User: The target is a type II toxin-antitoxin system RelE/ParE family toxin, possibly one domain of it.

Target sequence: MAKITIKPQALSQFDEIVKSVIEFTGFETSGIRLQSDIFDKIEQIAFMPLSGRAREDGTRETFVRRYRIVYDYDRQADEVIILAIIHSSRLYPRL

Starting nanobody: DVQLQASGGGSVQAGGSLRLSCVASQNISDFYSLGWYRQVPGSQRERVALIYRGSALYAGSVEGRFTISRDNAKNSIYLQMNNLKPEDSAVYYCRAIGEGLYWGQGTQVTVSS

Predicted complex (target, then binder):
């Protein structure tokens, strides 16, 4: 299982997503369930770091619900770095 | 590095209670999410209880019987498990999410019928 590091930008994006879901639905439990699903997917990435789709810039992506998780995998360090958590319709800029 | 130390497991008769504790090596107010998971050998780890933004979420199988709580002054997370059933037997893990995803060492819970 790879080590997980979550970049501050990705945490901020995630927090805004959860906040927006709670505001839209009116239910905190919707946000909590989304949090759980996203971080369960992040753990799955740690078990299988190469499972995400390779991107042209060398990063990888996978999806949970309507959200995209963009990450980098350092094979030497066996470390997954979560770069972004964004709605699947949004473009991820090249780093 | 963040370390989580889980304890409080043991053997109990069905209908009994246990309280699990998890102590963090840093201030738990810095984490976005805190939770308890469990695993039976040969199965995937499953969510039992989760705290996010002051609210709790429970698996349907434990709702009404288990209570997750936190004590920021003691850097601790708890799982109060009441009316235990044999199907609750598992290794229980605490988890924290902050700048990374951190797991505690497991504590065994065994419920006899």
């Amino acid at each position: 299982m790879a080590k997980i590091t979550i970049k501050p930008q990705a945490l901020s994006q995630f927090d805004e997503i959860v906040k927006s879901v709670i505001e839209f639905t009116g239910f905190e439990t919707s946000g909590i369930r989304l949090q759980s699903d996203i971080f369960d997917k992040i753990e799955q990435i740690a078990f299988m770091p190469l499972s995400g789709r390779a991107r042209e810039d060398g990063t990888r992506e996978t999806f949970v619900r309507r959200y995209r998780i963009v990450y980098d995998y350092d094979r030497q360090a066996d470390e997954v770095i979560i770069l972004a958590i964004i709605h699947s319709s949004r473009l991820y800029p090249r780093l | 590095d963040v370390q989580l130390q889980a304890s409080g497991g043991g053997s109990v008769q069905a209908g009994g209670s246990l309280r699990l504790s998890c102590v963090a090596s840093q201030n738990i107010s810095d984490f976005y999410s805190l939770g308890w998971y469990r695993q039976v050998p040969g199965s995937q780890r499953e969510r039992v209880a989760l705290i996010y933004r002051g609210s709790a979420l429970y698996a349907g199988s434990v709702e009404g019987r288990f209570t997750i709580s936190r004590d920021n002054a003691k850097n601790s997370i708890y799982l109060q498990m009441n009316n235990l059933k044999p199907e609750d037997s598992a290794v229980y893990y605490c988890r924290a999410i902050g700048e990374g995803l951190y797991w505690g060492q497991g504590t065994q819970v065994t419920v006899s019928s």

Advisor: All structures and effects on binding described here come from computation, not experiment.

User: Numbering each chain sequentially, what does Arg53Asn + Leu57Asn do in the binder's CDR2?

Advisor: The pair scores above the starting design and is carried forward. Position 53 gives up a salt bridge with target Asp15, while Asn57 keeps leucine's contact with target Ile32 but loses Arg33. Elsewhere, binder Arg95 gains a salt bridge with target Glu43 and binder Tyr32 reaches Phe14, though framework hydrogen bonds to target Asp40 and Ser36 disappear. The rearrangement may explain the gain, but neither substitution can be credited alone.

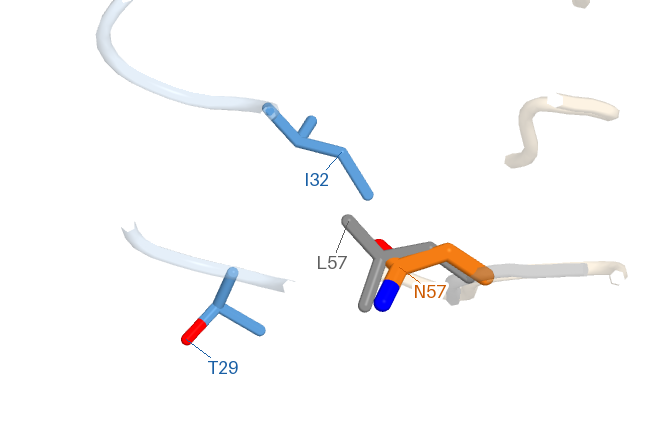
Leu57Asn near target Thr29 and Ile32, with the old binder laid onto the new pose, the old side chain gray, the new one orange and target residues blue. Throughout, dashed lines are the polar contacts of just the one model drawn; only those that persist from model to model count as bonds in the text.

User: What about Tyr32Val in CDR1?

Advisor: Predicted affinity falls relative to the best design so far. Tyrosine lies against target Leu11, Phe14 and Asp15, and hydrogen-bonds to Asp15. Valine yields no reliable binding pose, plausibly because it lacks both the reach and the hydroxyl.

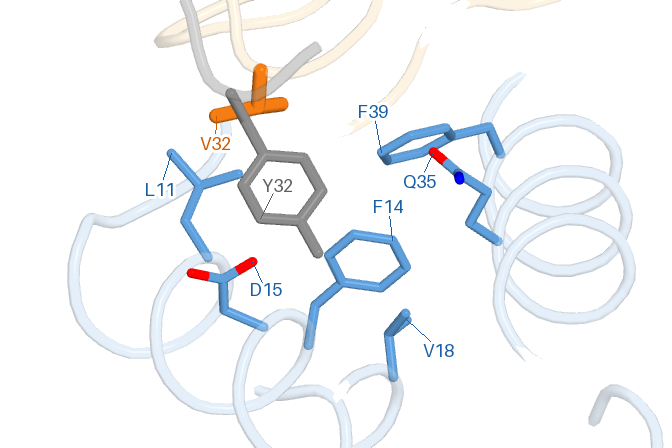
Tyr32Val beside target Leu11, Phe14 and Asp15.

User: How does Ser55Arg in CDR2 fare?

Advisor: It comes out ahead in the prediction and is kept. Serine only grazes target Glu28, whereas the longer, positively charged arginine forms a salt bridge with it, the likely source of the gain.

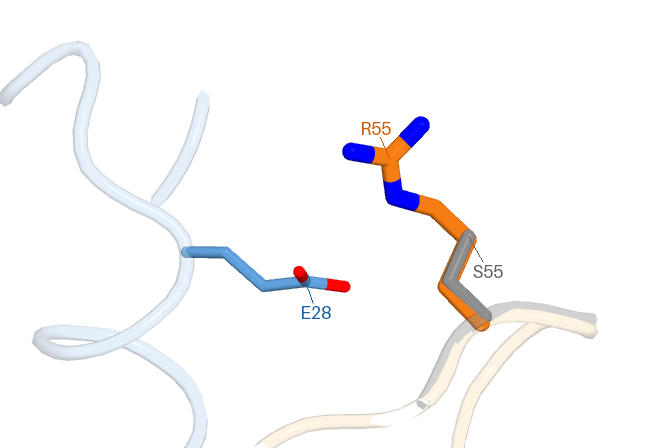
Ser55Arg beside target Glu28.

User: And Leu101Arg in CDR3?

Advisor: It scores far below the best design so far. Leucine nestles among target Ile4, Ile6, Phe39, Ile42 and Glu43, a largely hydrophobic patch where a strand meets a helix. With arginine, the model cannot place the binder confidently. Burying a charge there probably costs more than Glu43 could repay.

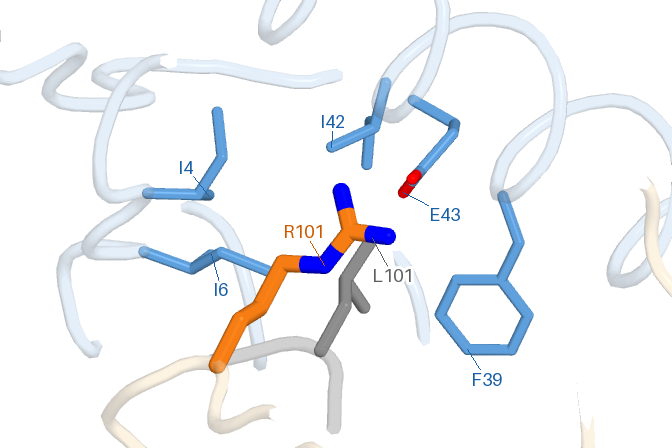
Leu101Arg among target Ile4, Ile6, Phe39, Ile42 and Glu43.

User: What happens with Tyr52Gly in CDR2?

Advisor: Predicted affinity drops sharply. Tyrosine rests on target Val18 and Ile32 and hydrogen-bonds to Asp15. Glycine removes the whole side chain, presumably leaving that hydrophobic surface uncovered, and no dependable pose emerges.

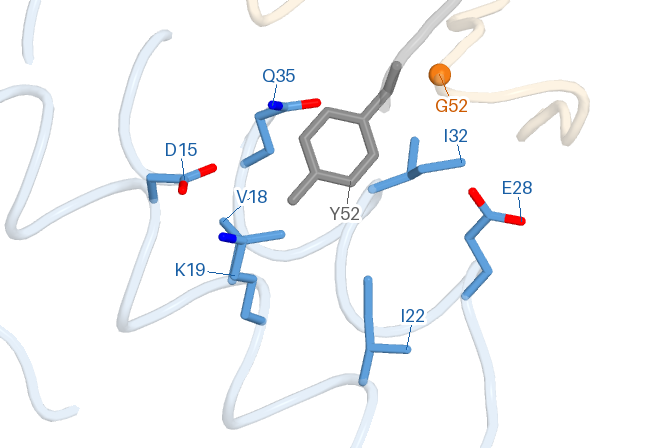
Tyr52Gly near target Asp15, Val18 and Ile32.

User: The next trial combines Tyr32Trp + Ile97Thr, in CDR1 and CDR3.

Advisor: Together they are predicted to destabilize the complex greatly. Tyr32 loses the hydroxyl that bonds to target Asp15, and Ile97, which leans on target Phe39, becomes smaller and more polar. The resulting pose is uncertain, and either substitution could be responsible.

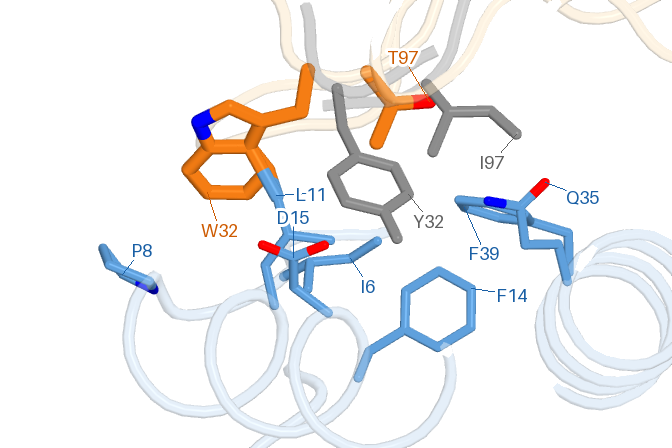
Tyr32Trp + Ile97Thr near target Leu11, Phe14, Asp15 and Phe39.

User: What about Arg55Trp + Gly98Leu?

Advisor: This pair comes out far behind in the prediction, with no trustworthy pose. Tryptophan cannot reproduce the salt bridge to target Glu28. Gly98 in CDR3 only brushes target Ile6 and Leu11, and leucine might crowd that spot or strain the loop. The two effects cannot be separated.

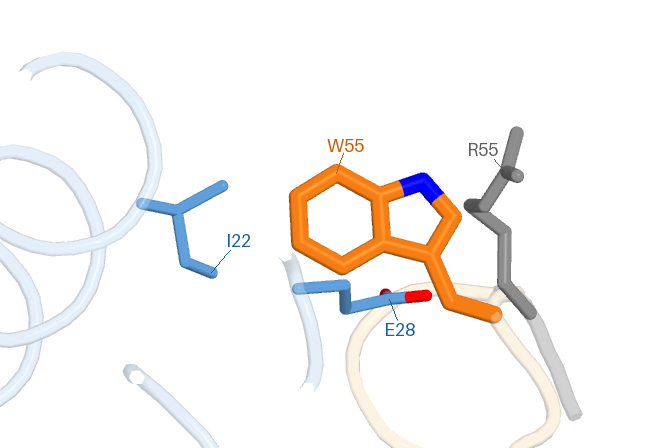
Arg55Trp near target Ile22 and Glu28, with the variant laid onto the earlier design's pose.

User: What does Tyr52Phe do?

Advisor: Predicted affinity rises, and this becomes the best design so far. The hydrogen bond to target Asp15 goes, but the ring keeps Val18 and Ile32 and adds Glu28, Gly31 and Gln35. Binder Ile97 also reaches Gln35. Without its hydroxyl, the ring seems to settle more fully against these helical residues.

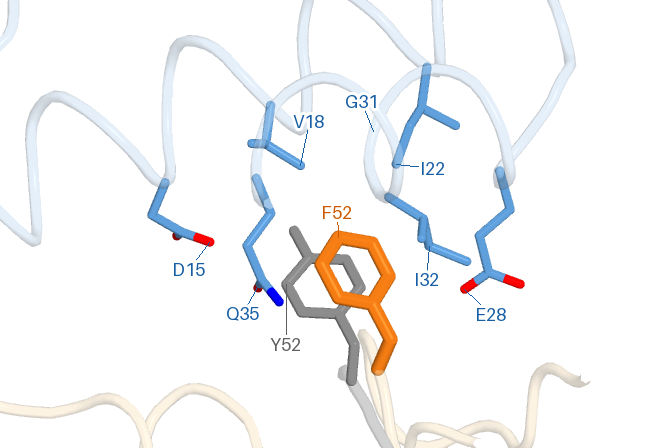
Tyr52Phe among target Val18, Glu28, Gly31, Ile32 and Gln35.

User: And Tyr32Pro?

Advisor: It scores far below the best design so far. Proline offers neither the aromatic surface that meets target Phe14 nor a hydrogen bond to Asp15, and it may distort CDR1. The binder's placement becomes uncertain.

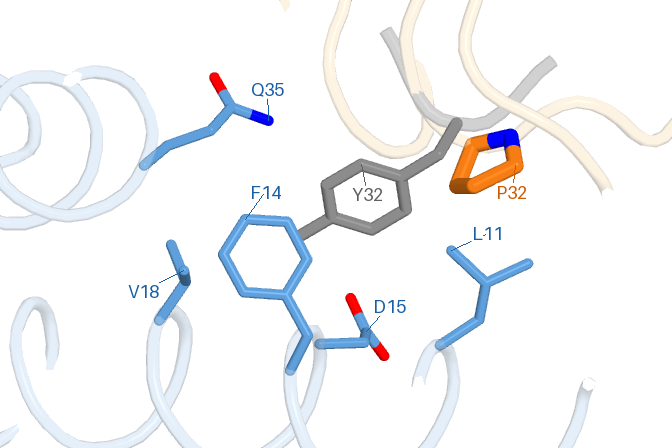
Tyr32Pro near target Leu11, Phe14 and Asp15.

User: How about Tyr32Arg?

Advisor: Predicted affinity falls steeply. Arginine forms a salt bridge with target Asp15 but loses Phe14. Binder Phe52 also slips off target Glu28, and Leu101 off Ile6 and Ile42. Matching the charge apparently cannot replace the ring's packing.

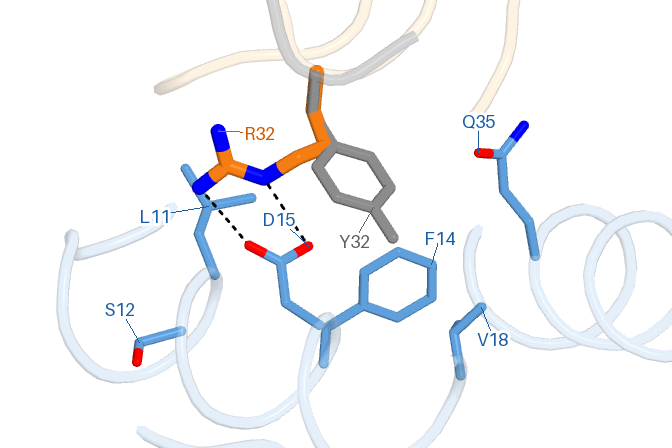
Tyr32Arg beside target Phe14 and Asp15.

User: What comes of Asn53Met + Glu99Ser, in CDR2 and CDR3?

Advisor: The pair is predicted to stabilize the complex and is carried forward. Asparagine hardly reaches target Lys19 and Glu28, while methionine lies against Lys19, perhaps using its hydrocarbon stem. Position 99 keeps its backbone-to-backbone hydrogen bond with Ile6 on the target's strand. The contacts point toward methionine, though this trial does not isolate it.

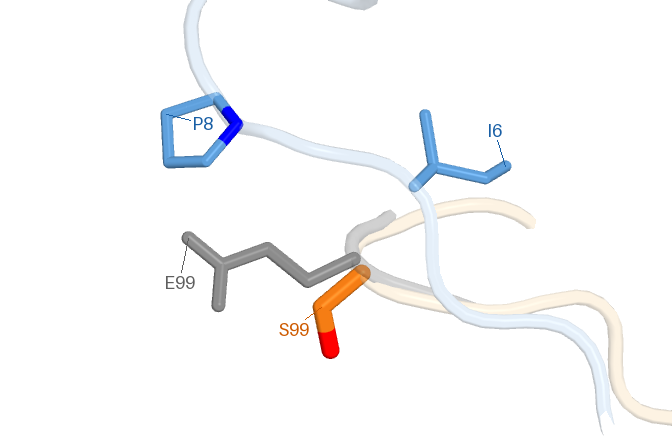
Glu99Ser beside target Ile6 and Pro8.

User: And Phe52Tyr + Gly98Met?

Advisor: They come out behind in the prediction. Tyrosine regains the hydrogen bond to target Asp15 but loses Glu28 and Gly31, and Met98 merely skims target Leu11. Among other shifts, binder Arg95 loses its salt bridge with target Glu43. This fits the earlier preference for phenylalanine, although methionine may contribute.

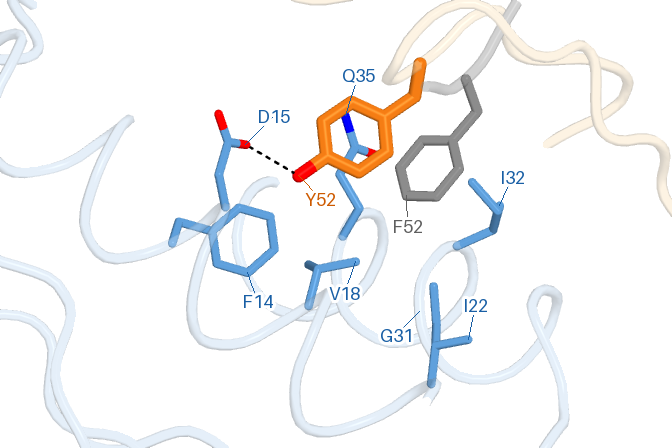
Phe52Tyr near target Asp15, Val18, Ile32 and Gln35.

User: What does Phe31Asp in CDR1 do?

Advisor: It scores far below the best design so far and leaves no convincing pose. Phe31 has no consistent contact with the target, so the contacts do not explain this. It may support the loop that positions binder Tyr32.

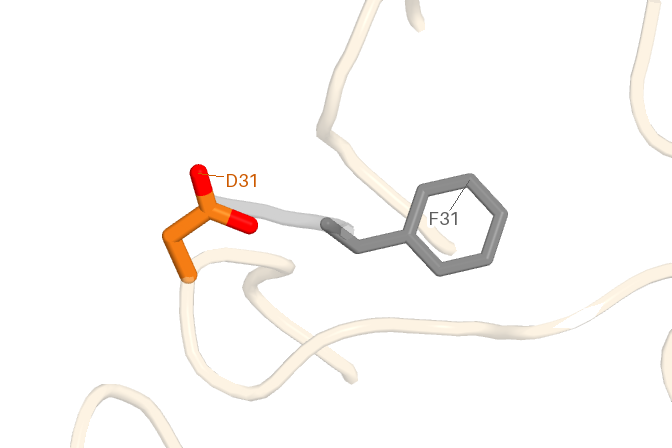
Phe31Asp, with the variant laid onto the earlier design's pose and no target residue close enough to draw.

User: How does Ser99Glu + Leu101Glu fare?

Advisor: Predicted affinity falls, and the binder adopts a different pose. Position 99 loses its backbone bond to target Ile6. Glu101 trades leucine's hydrophobic contacts for a hydrogen bond to the backbone of target Ile4. As with arginine, a charge seems ill suited to leucine's patch.

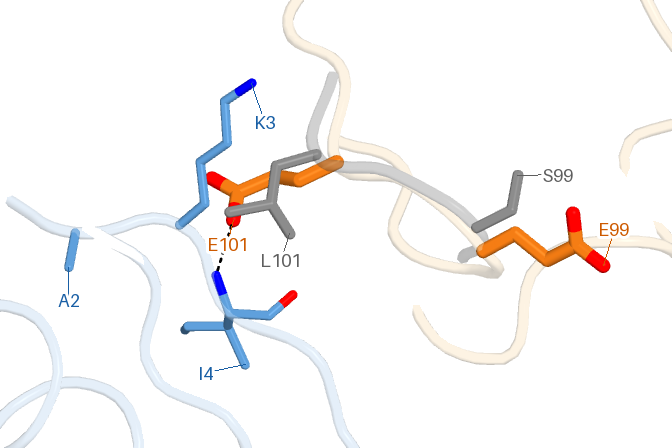
Ser99Glu + Leu101Glu near target Ala2, Lys3 and Ile4, with the old binder laid onto the new pose.

User: What about Phe52Asp + Ser99Gly?

Advisor: This is predicted to destabilize the complex severely. Aspartate makes only glancing contact with target Ile32, Gln35 and Ser36. The pose shifts, taking binder Arg47 and Leu50 off Ile32 and breaking binder Ser33's hydrogen bond to Gln35. Gly99 retains the backbone bond to target Ile6, so losing the ring is the likelier cause.

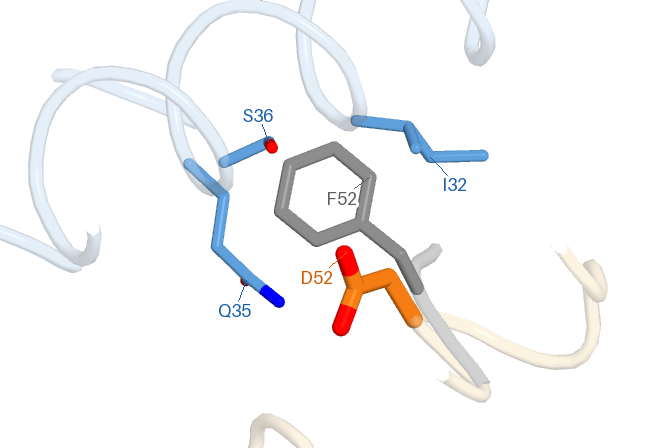
Phe52Asp near target Ile32, Gln35 and Ser36, with the old binder laid onto the new pose.

User: And Ile97Leu + Ser99Glu?

Advisor: The pair comes out far behind in the prediction, and its pose is unreliable. Ile97 fits against target Gln35 and Phe39, and leucine, though equally hydrophobic, branches differently. Earlier designs accommodate Glu99, which casts suspicion on leucine's shape.

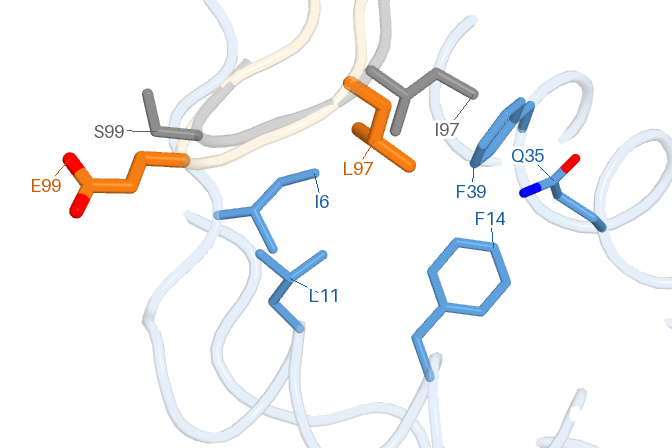
Ile97Leu + Ser99Glu near target Ile6, Gln35 and Phe39.

User: What does Ser99Glu do alone?

Advisor: Predicted affinity is essentially unchanged, so serine stays. Both residues make the backbone hydrogen bond to target Ile6. This suggests that Met53 drives the gain from Asn53Met + Glu99Ser, and that Leu101Glu and Ile97Leu drive the losses when paired with Ser99Glu.

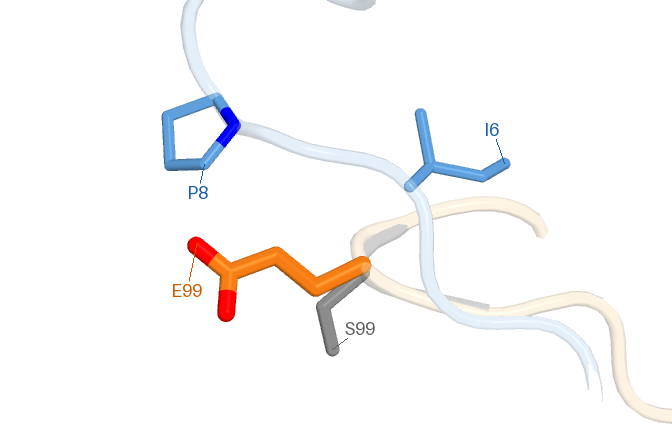
Ser99Glu beside target Ile6 and Pro8.

User: Which design is best overall, and what does this target want?

Advisor: The best carries Tyr52Phe + Arg53Met + Ser55Arg + Leu57Asn + Glu99Ser. It scores far above the starting nanobody, with a confidently predicted interface.

Final sequence: DVQLQASGGGSVQAGGSLRLSCVASQNISDFYSLGWYRQVPGSQRERVALIFMGRANYAGSVEGRFTISRDNAKNSIYLQMNNLKPEDSAVYYCRAIGSGLYWGQGTQVTVSS

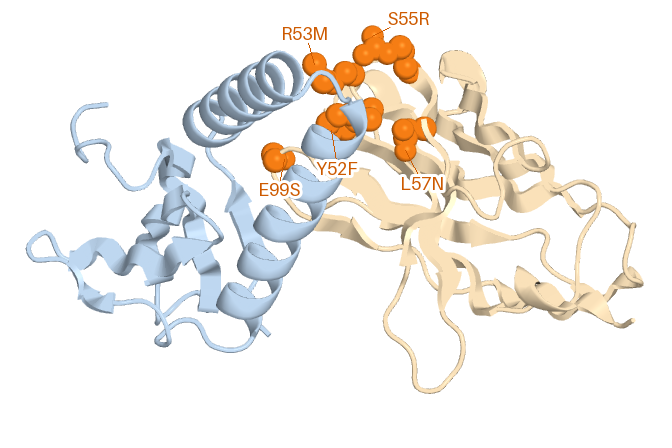
The whole final complex, with the target pale blue, the binder pale orange and side chains that differ from the start as orange spheres.

The predictions favor well-fitted hydrophobic and aromatic side chains at the core: tyrosine at binder position 32 against target Phe14 and Asp15, phenylalanine at 52 over Val18 and Ile32, isoleucine at 97 against Gln35 and Phe39, and leucine at 101 among Ile4, Ile6, Phe39 and Ile42.

Around that core, they favor methionine at 53 beside target Lys19 and arginine at 55, although its salt bridge with Glu28 is not among the final model's contacts. Binder Ser33 bonds to target Gln35, and Arg95 and Trp103 engage Glu43. Position 99 binds through its backbone and accepts serine or glutamate.

They disfavor charge at 101, losing the rings at 32 or 52, and aspartate in place of Phe31. Larger residues at 98 also look risky, though they appear only in combinations. At the core, a salt bridge or hydrogen bond gained at the expense of packing tends to lower predicted affinity.